# What makes a better minibinder for a Helicobacter pylori amidohydrolase family protein?

The starting design is a 63-residue minibinder with three strands and a helix. It lies against a nicotinamide-nucleotide amidohydrolase family protein from Helicobacter pylori, possibly a single domain of it.

Target: SCSGGLLSHAFTSISGASTVFMGGVVCYSEEVKRELLKVNATTLKVFGVYSEECVKEMLSGVFLNFKVDLALAISGVAGPNGGSKANPVGTIYIGAQRLGSQALIDRCFFKGNRESIQNKSVEHALNMLAR

Starting design: RDISLALVIVDLDGQVFFFFLRRSRGGLEAYFYRFSPASDETARRLAERMAEALDRFAEEEER

Predicted starting complex, target first:
């Protein structure tokens, strides 16, 4: 896996531009959740990566590892593959949390192609911060 | 005065994104990292939407 080193590089970059884009090799998300965000292996085993429990721990990991005011976490099945009976394609768990406040977690179902589902997930997460 | 946001999108179809955005007096700093080659344009557009939302949130806090 190379995700840990690439993530550190991305977060240490300095930019005066609106967006700094870094390329990388896709790495398995379970490693990122466990290694970087400190999601408990038991949570992943018992509840899986697509769960309210996992998203809650992802938010906690963000605050533990990064000094930020706001955190968002999204985990789900954007498709076109990867769906199951419990979590069909379009099932997205979304968490939002302000530093010092209780996490808000929604289980959502979005329709559309992968890009549309990704866009809707981020818009929903941003709207949750406004609550 | 600085407001910062971290977004972790993990396991959307096995893809992982990390975004870090910070609004300051000097402007907007945005860093993002994509782990999937198929998502470069999507990641950029999402980062832009997040930056706009962060600006709106910062403005609301100043009111």

The binder's first strand pairs with the target backbone from Asp69 to Ile74, while its helix rests along the target helix bearing Glu115, Asn119, Val122 and Leu126. All structures and binding outcomes here are computed, not measured. Each variant is built on and compared with the working design, the best so far. Residues belong to the binder unless marked as the target's.

## 1. Ala6Asp/Leu28Met/Glu29Asp

Ala6 sits in the paired strand against target Val68; Leu28 and Glu29 make no lasting contact. Could these mutations tighten the hold?

No, a looser hold is predicted, with no reliable pose. Burying a charge beside a valine may be the cost.

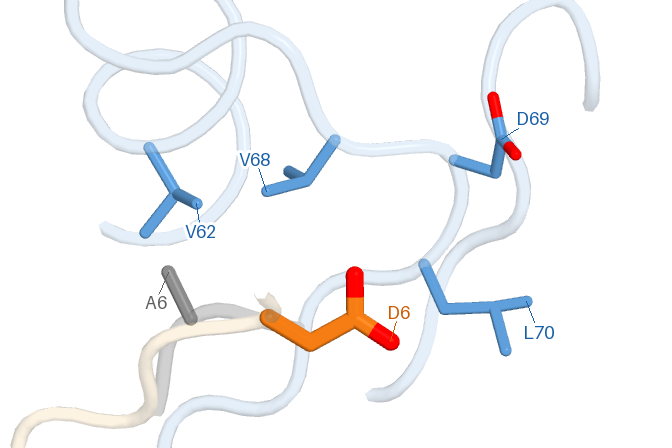
Ala6Asp near target Val68 and Leu70, with the old side chain gray, the new one orange and target residues blue. Throughout, dashed lines are the polar contacts of just the one model drawn; some don't hold up in repeat predictions, and the text doesn't count them.

## 2. Leu5Phe/Glu48Ser/Met50Tyr

Leu5 meets target Leu70, Ala71 and Leu72, Met50 meets target Val122, and Glu48 is free. What outcome is expected?

Binding is likely comparable. Phe5 moves to target Val68 and Asp69, and Tyr50 reaches target Ile74 as well as Val122, apparently trading one hydrophobic fit for another.

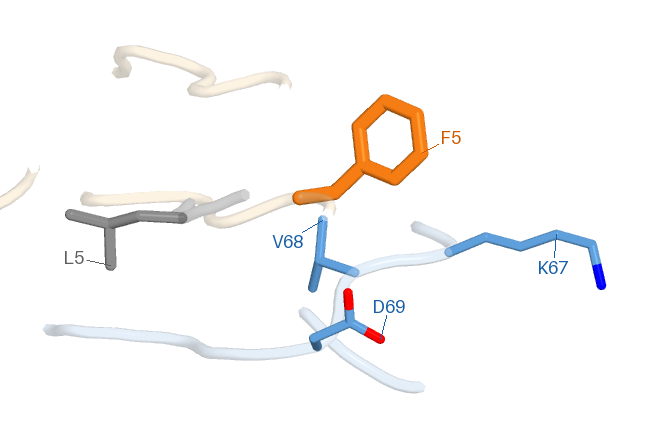
Leu5Phe near target Val68 and Asp69, with the old binder laid onto the new pose.

## 3. Leu7Asn/Asp13Asn/Ser36Thr

Leu7 rests on target Leu72, loop residue Asp13 lies by target Gly79 and Arg114, and Ser36 grazes target Val26. Does this variant improve binding?

No, predicted binding worsens, and the placement is uncertain. Losing a hydrophobic contact or the negative charge near the arginine could explain it.

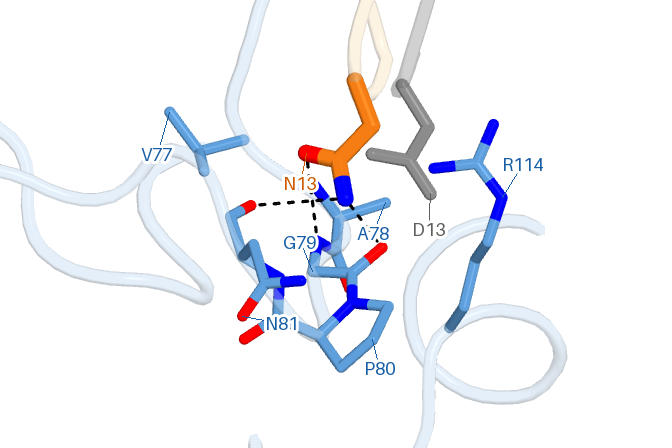
Asp13Asn near target Gly79 and Arg114.

## 4. Leu12Asp/Ser36Gly/Leu46Tyr

Leu12 lies against target Gly76 and Ala78. Ser36 brushes target Val26, and Leu46, on the helix, scarcely reaches target Gln118, Asn119 and Val122. Is this variant a poorer binder?

No, it is predicted to be better and becomes the working design. The pose shifts. Asp12 hydrogen-bonds to the target backbone at Gly76 and Gly79 and forms a salt bridge with target Arg114. Tyr46 hydrogen-bonds to target Gln118 and leans on target Val122, while Gly36 stays marginal. Better polar pairing and fuller packing probably help, though no mutation is tested alone.

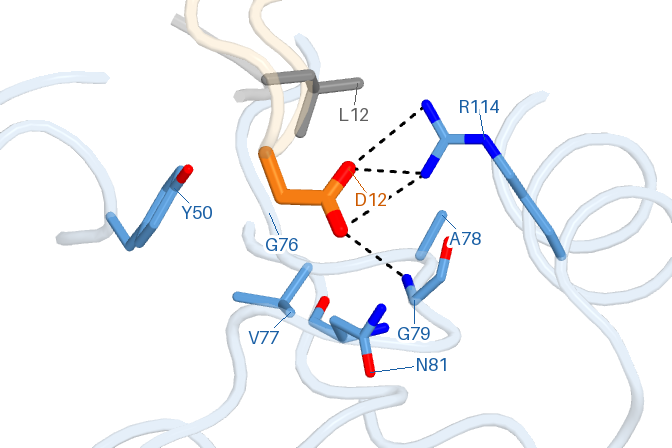
Leu12Asp near target Gly76, Gly79 and Arg114, with the old binder laid onto the new pose.

## 5. Glu29Asp/Arg44Lys/Arg49Lys

Of these, only Arg49 reaches the target, skimming its helix from Asn119 to Leu126. Do the mutations help or harm?

Neither, by prediction. Lys49 forms a salt bridge with target Glu123, but every charge is conserved, which may be why little changes.

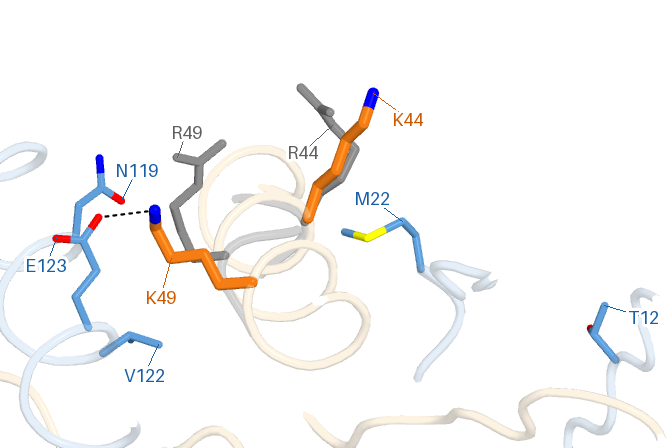
Arg49Lys and Arg44Lys, with target Asn119, Val122 and Glu123.

## 6. Ala6Leu/Leu7Tyr/Gly27Ala

Ala6 adjoins target Val68, Leu7 contacts target Leu72 and Ile74, and Gly27 has no regular partner. Is binding raised, lowered or preserved?

The prediction lowers it and yields no dependable pose. Larger side chains may crowd the paired strands.

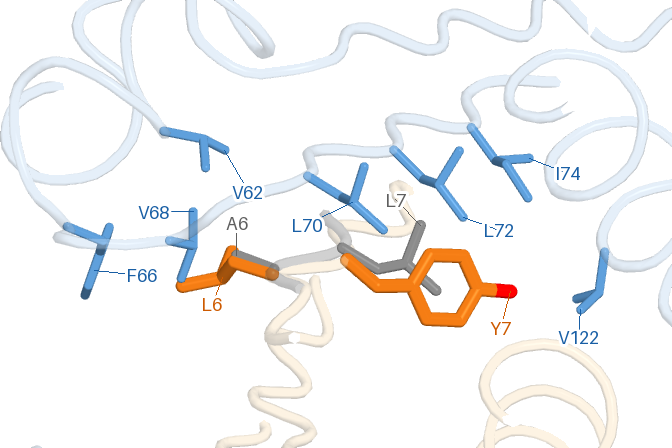
Ala6Leu and Leu7Tyr near target Val68, Leu72 and Ile74.

## 7. Asp12Ser/Phe18Arg/Phe35Glu

Asp12 ties the target's Gly79 loop to its Arg114. Phe18 meets target Phe66, and Phe35 meets target Cys27, Val32 and Leu36. Could this variant grip more tightly?

No, the modelled grip is looser and the docking unclear. A salt bridge and aromatic packing are removed together, so blame is hard to assign.

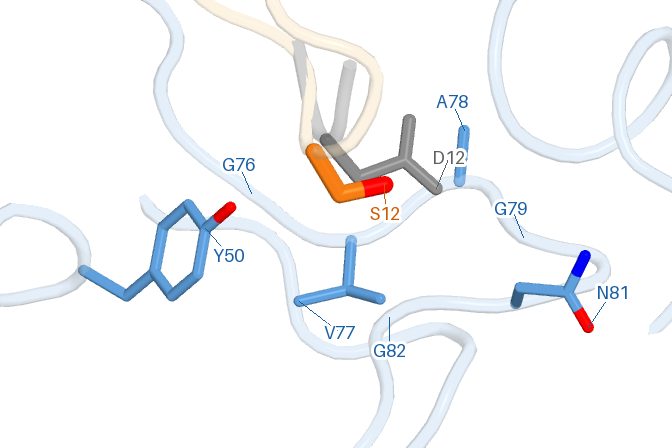
Asp12Ser near target Gly76, Val77 and Gly79.

## 8. Leu7Asn/Leu28Lys/Phe57His

Leu7 contacts target Leu72 and Ile74, Leu28 skims the target loop around Thr19, and Phe57 covers target Leu70, Arg98 and Leu129. How should binding compare?

It is likely to be severely impaired, and no convincing pose emerges. Polar replacements presumably suit the target's leucines poorly.

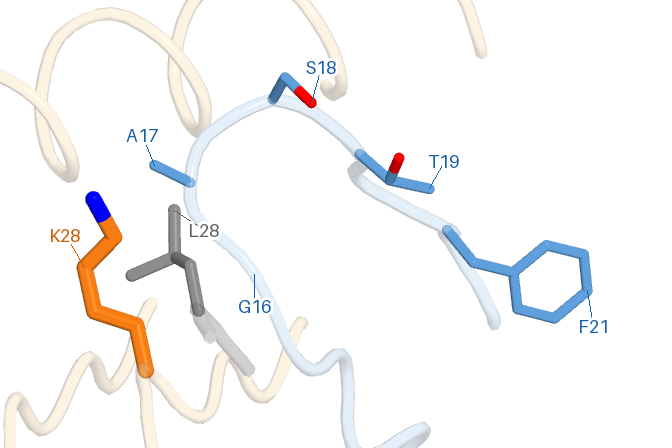
Leu28Lys near target Ser18, Thr19 and Phe21.

## 9. Asp11Asn/Glu29Arg/Phe57His

Asp11 forms a salt bridge with target Arg114, Glu29 is free, and Phe57 covers target Leu70 and Leu129. Does binding improve?

No, it is predicted to worsen, with the binder's position unresolved. Histidine again offers less hydrophobic surface, and the lost charge pair may contribute.

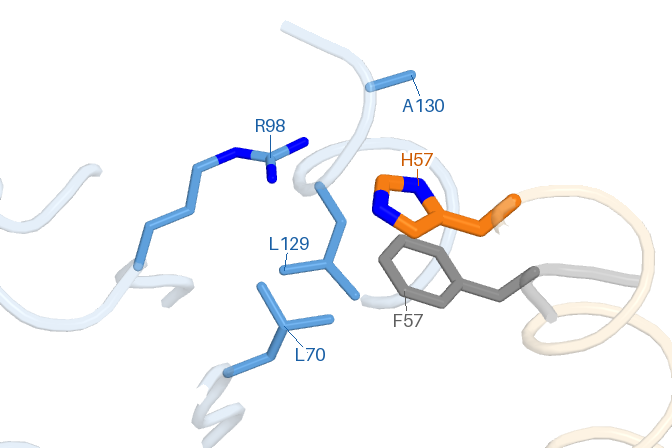
Phe57His near target Leu70, Arg98 and Leu129.

## 10. Asp12Pro/Tyr31Ser/Phe57Tyr

Asp12 bonds to target Gly76, Gly79 and Arg114, Tyr31 touches target His9, and Phe57 meets target Leu70, Arg98 and Leu129. Is this a poorer binder?

Yes, poorer in the prediction. Pro12 keeps only target Val77, and Ser31 loses contact. Tyr57 hydrogen-bonds to target Arg98 but leaves target Leu129. Proline, lacking both a carboxylate and a backbone NH, plausibly undoes the loop pairing.

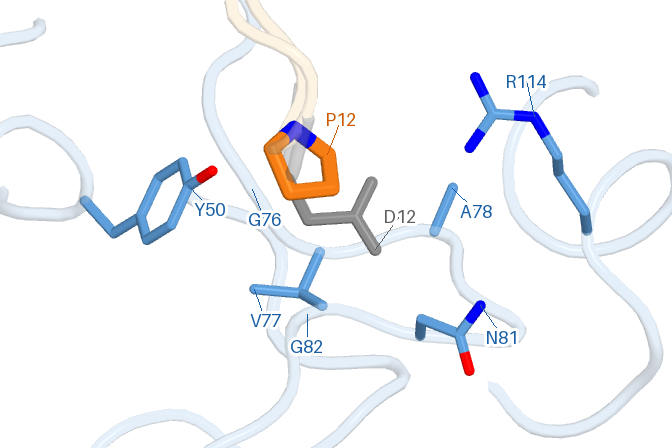
Asp12Pro near target Gly76, Val77 and Arg114.

## 11. Ile3Asn/Asp11Gln/Arg34Ala

Ile3 lies on target Asp69 and Leu70, Asp11 pairs with target Arg114, and Arg34 contacts target Val26 and Cys27. Does this help or harm?

Neither, as modelled. Asn3 makes a backbone hydrogen bond to target Asp69, Gln11 bonds to target Arg114 and Gln118, and Ala34 keeps the old contacts. Asp2 gains a salt bridge with target Arg98. The new bonds seem to offset the losses.

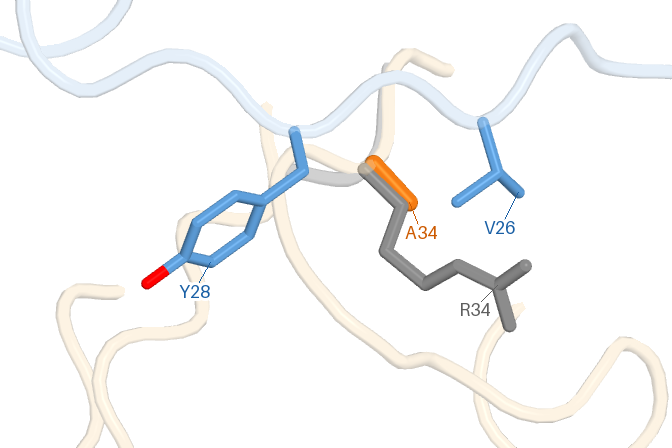
Arg34Ala near target Val26 and Tyr28.

## 12. Asp12Pro/Phe18Val/Tyr33Phe

Asp12 bonds to the target's Gly79 loop and Arg114, Phe18 meets target Phe66, and Tyr33 hydrogen-bonds to the backbone of target Leu6 and Leu7. Does binding rise, fall or hold?

It is expected to fall. Pro12 touches target Tyr50, Val77 and Gly82, Val18 still meets target Phe66, and Phe33 rests on target Leu7. That packing apparently cannot replace the lost polar bonds.

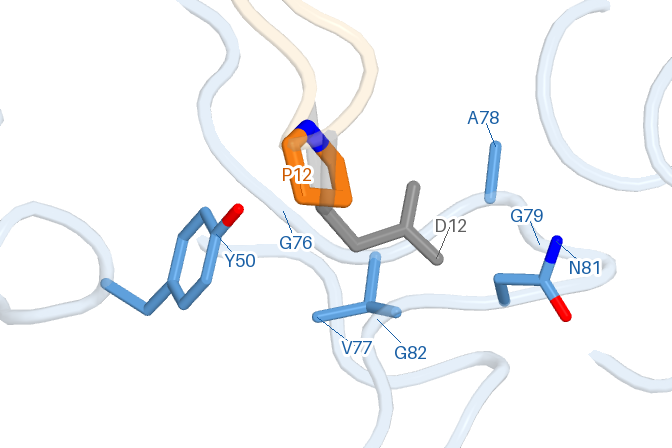
Asp12Pro near target Tyr50, Val77 and Gly82.

## 13. Ser4Asp/Arg49Glu/Leu54Phe

Ser4 hydrogen-bonds to target Asp69 through side chain and backbone, Arg49 hovers near target Glu123, and Leu54 is off the interface. Could the hold tighten?

No, it loosens in the prediction, and no clear pose forms. Both new acids would face target acids, suggesting repulsion.

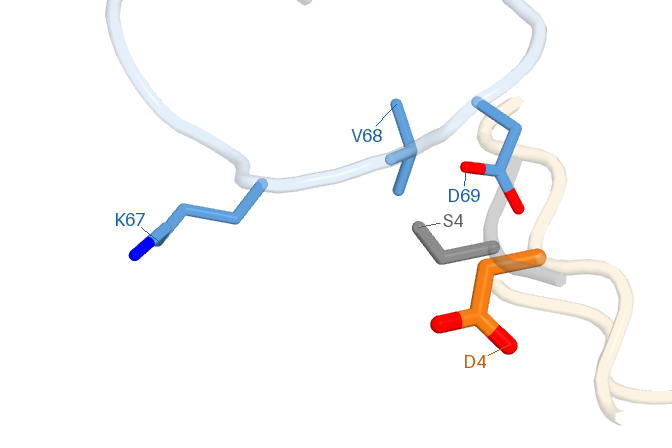
Ser4Asp near target Val68 and Asp69.

## 14. Leu7Gln/Glu29Ser/Arg44Leu

Only Leu7 has steady partners, target Leu72 and Ile74. What is the expected outcome?

Binding is likely to be greatly impaired, with no trustworthy pose. Leu7 is the main suspect: variants carrying asparagine, tyrosine or glutamine here all lose ground, suggesting a snug hydrophobic site.

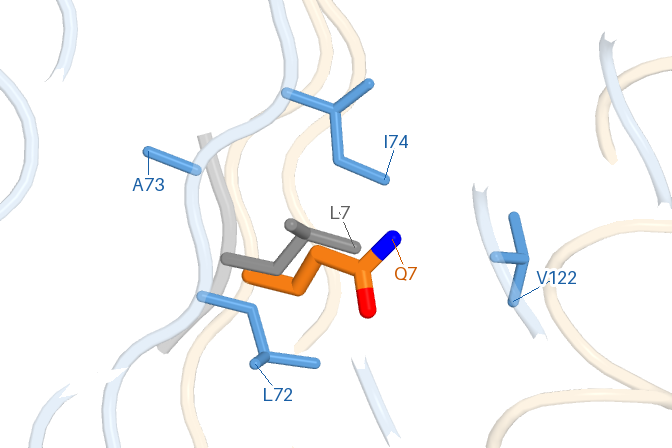
Leu7Gln near target Leu72, Ile74 and Val122.

## 15. Ser4Arg/Val10Glu/Phe18Leu

Ser4 bonds to target Asp69, Val10 nestles against target Val49, Met58 and Ser75, and Phe18 meets target Phe66. Does binding improve?

No, computed binding is worse. Arg4 and Glu10 form salt bridges with target Asp69 and Lys33, respectively, and Leu18 keeps its partner. However, Glu10 loses target Val49, Met58 and the backbone bond to Gly76, which may outweigh the new charge pairs.

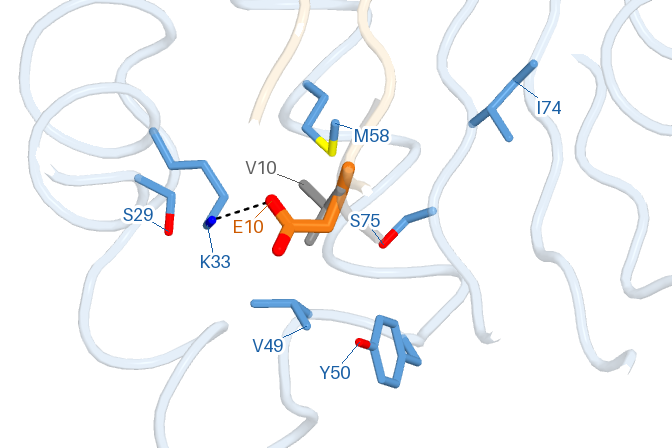
Val10Glu near target Lys33, Val49 and Met58.

## 16. Arg34Phe/Phe35Tyr/Arg44Leu

Arg34 contacts target Val26 and Cys27, Phe35 meets target Cys27, Val32 and Leu36, and Arg44 is free. Is this a poorer binder?

No, it is predicted to be equivalent. Phe34 only grazes target Val25 and Tyr35 moves to target Ser29, so this end of the third strand seems to contribute little.

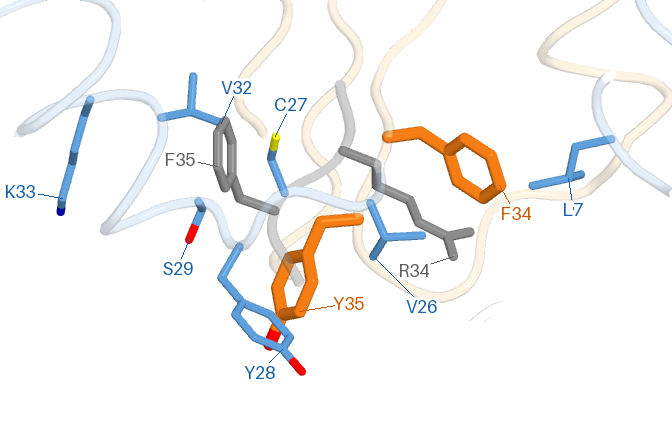
Phe35Tyr and Arg34Phe near target Val26, Cys27 and Ser29.

## 17. Val8Arg/Ile9Tyr/Phe35Glu

In the paired strand, Val8 touches target Met58 and Ile9 touches target Ile74. Phe35 meets target Cys27, Val32 and Leu36. Do these mutations help or harm?

They help greatly in the prediction, and this becomes the working design. The pose shifts. Arg8 keeps the strand pairing, lies along target Met58 and Val62, and hydrogen-bonds to the former's backbone. Tyr9 retains target Ile74 and bonds to target Gln118, as Asp11 now does too. Glu35 just brushes target Lys33. Long side chains that both pack and hydrogen-bond probably drive the gain, though their shares are unknown.

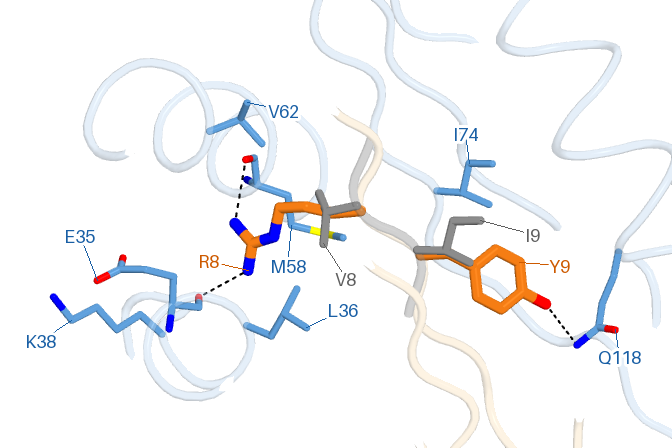
Val8Arg and Ile9Tyr near target Met58, Val62, Ile74 and Gln118.

## 18. Ser4Ala/Arg34Ala/Phe57Tyr

Ser4 bonds to target Asp69, Arg34 now lacks a steady partner, and Phe57 covers target Leu70 and Leu129. Is binding raised, lowered or preserved?

Predicted binding drops sharply, leaving no credible pose. Removing the serine hydroxyl, or adding one beside the leucines, may be responsible.

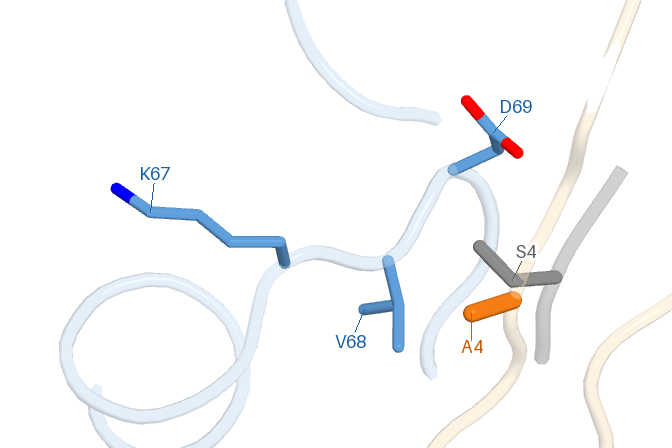
Ser4Ala near target Asp69, with the variant laid onto the earlier design's pose.

## 19. Ile3Asp/Glu35Asp/Glu48Asp

Ile3 lies on target Asp69 and Leu70, Glu35 grazes target Lys33, and Glu48 is free. Could this variant hold more tightly?

No, a far looser hold is predicted, without a settled pose. Since an earlier variant tolerates Asn3, charge repulsion from target Asp69 is a plausible cause.

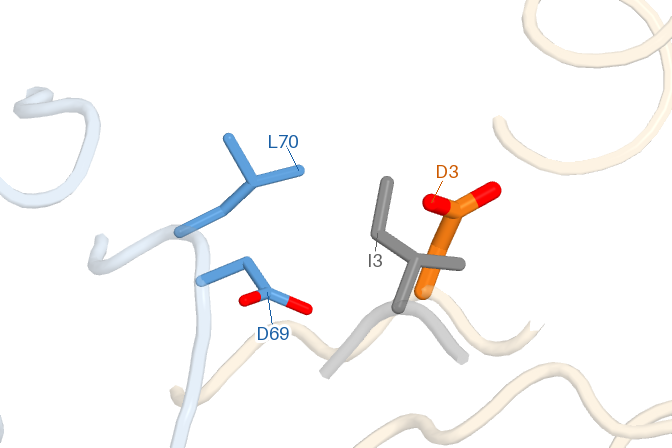
Ile3Asp near target Asp69 and Leu70.

## What does this target want from a binder?

The best design is variant 17, carrying Val8Arg/Ile9Tyr/Leu12Asp/Phe35Glu/Ser36Gly/Leu46Tyr. Its modelled interface is confident, and it is predicted to bind far better than the start.

Final design: RDISLALRYVDDDGQVFFFFLRRSRGGLEAYFYREGPASDETARRYAERMAEALDRFAEEEER

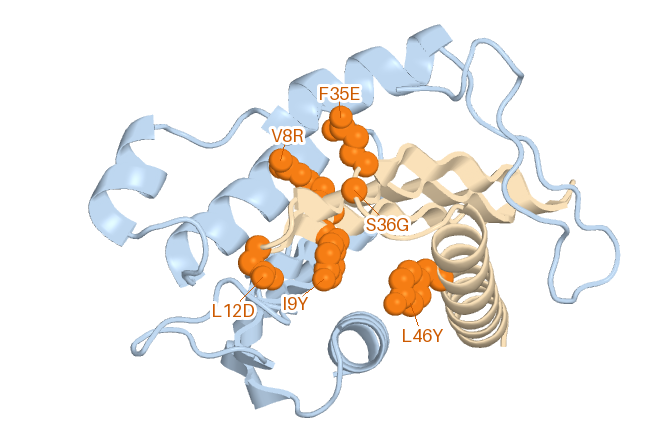
The whole final complex, with the target pale blue, the binder pale orange and side chains that differ from the start as orange spheres.

Because mutations come in groups, single-position preferences are inferences. The predictions favor a first strand paired along target Asp69 to Gly76, with a hydroxyl at Ser4, a small Ala6, and aliphatic Leu7 and Val10. Arg8 and Tyr9 add packing and hydrogen bonds at target Met58 and Gln118. Asp12 suits the backbone of the target's Gly79 loop, and a polar residue at 11 engages target Arg114.

On the helix, they favor Tyr46 against target Gln118, Asn119 and Val122, a positive residue at 49 near target Glu123, and Phe57 over target Leu70 and Leu129. On the second strand, Phe18 suits target Phe66. Positions 34, 35 and 44 appear more forgiving.

The predictions disfavor acids facing target Asp69 or Glu123, bulk or charge at 6, polar groups at 7, 10 or 57, and proline or serine at 12.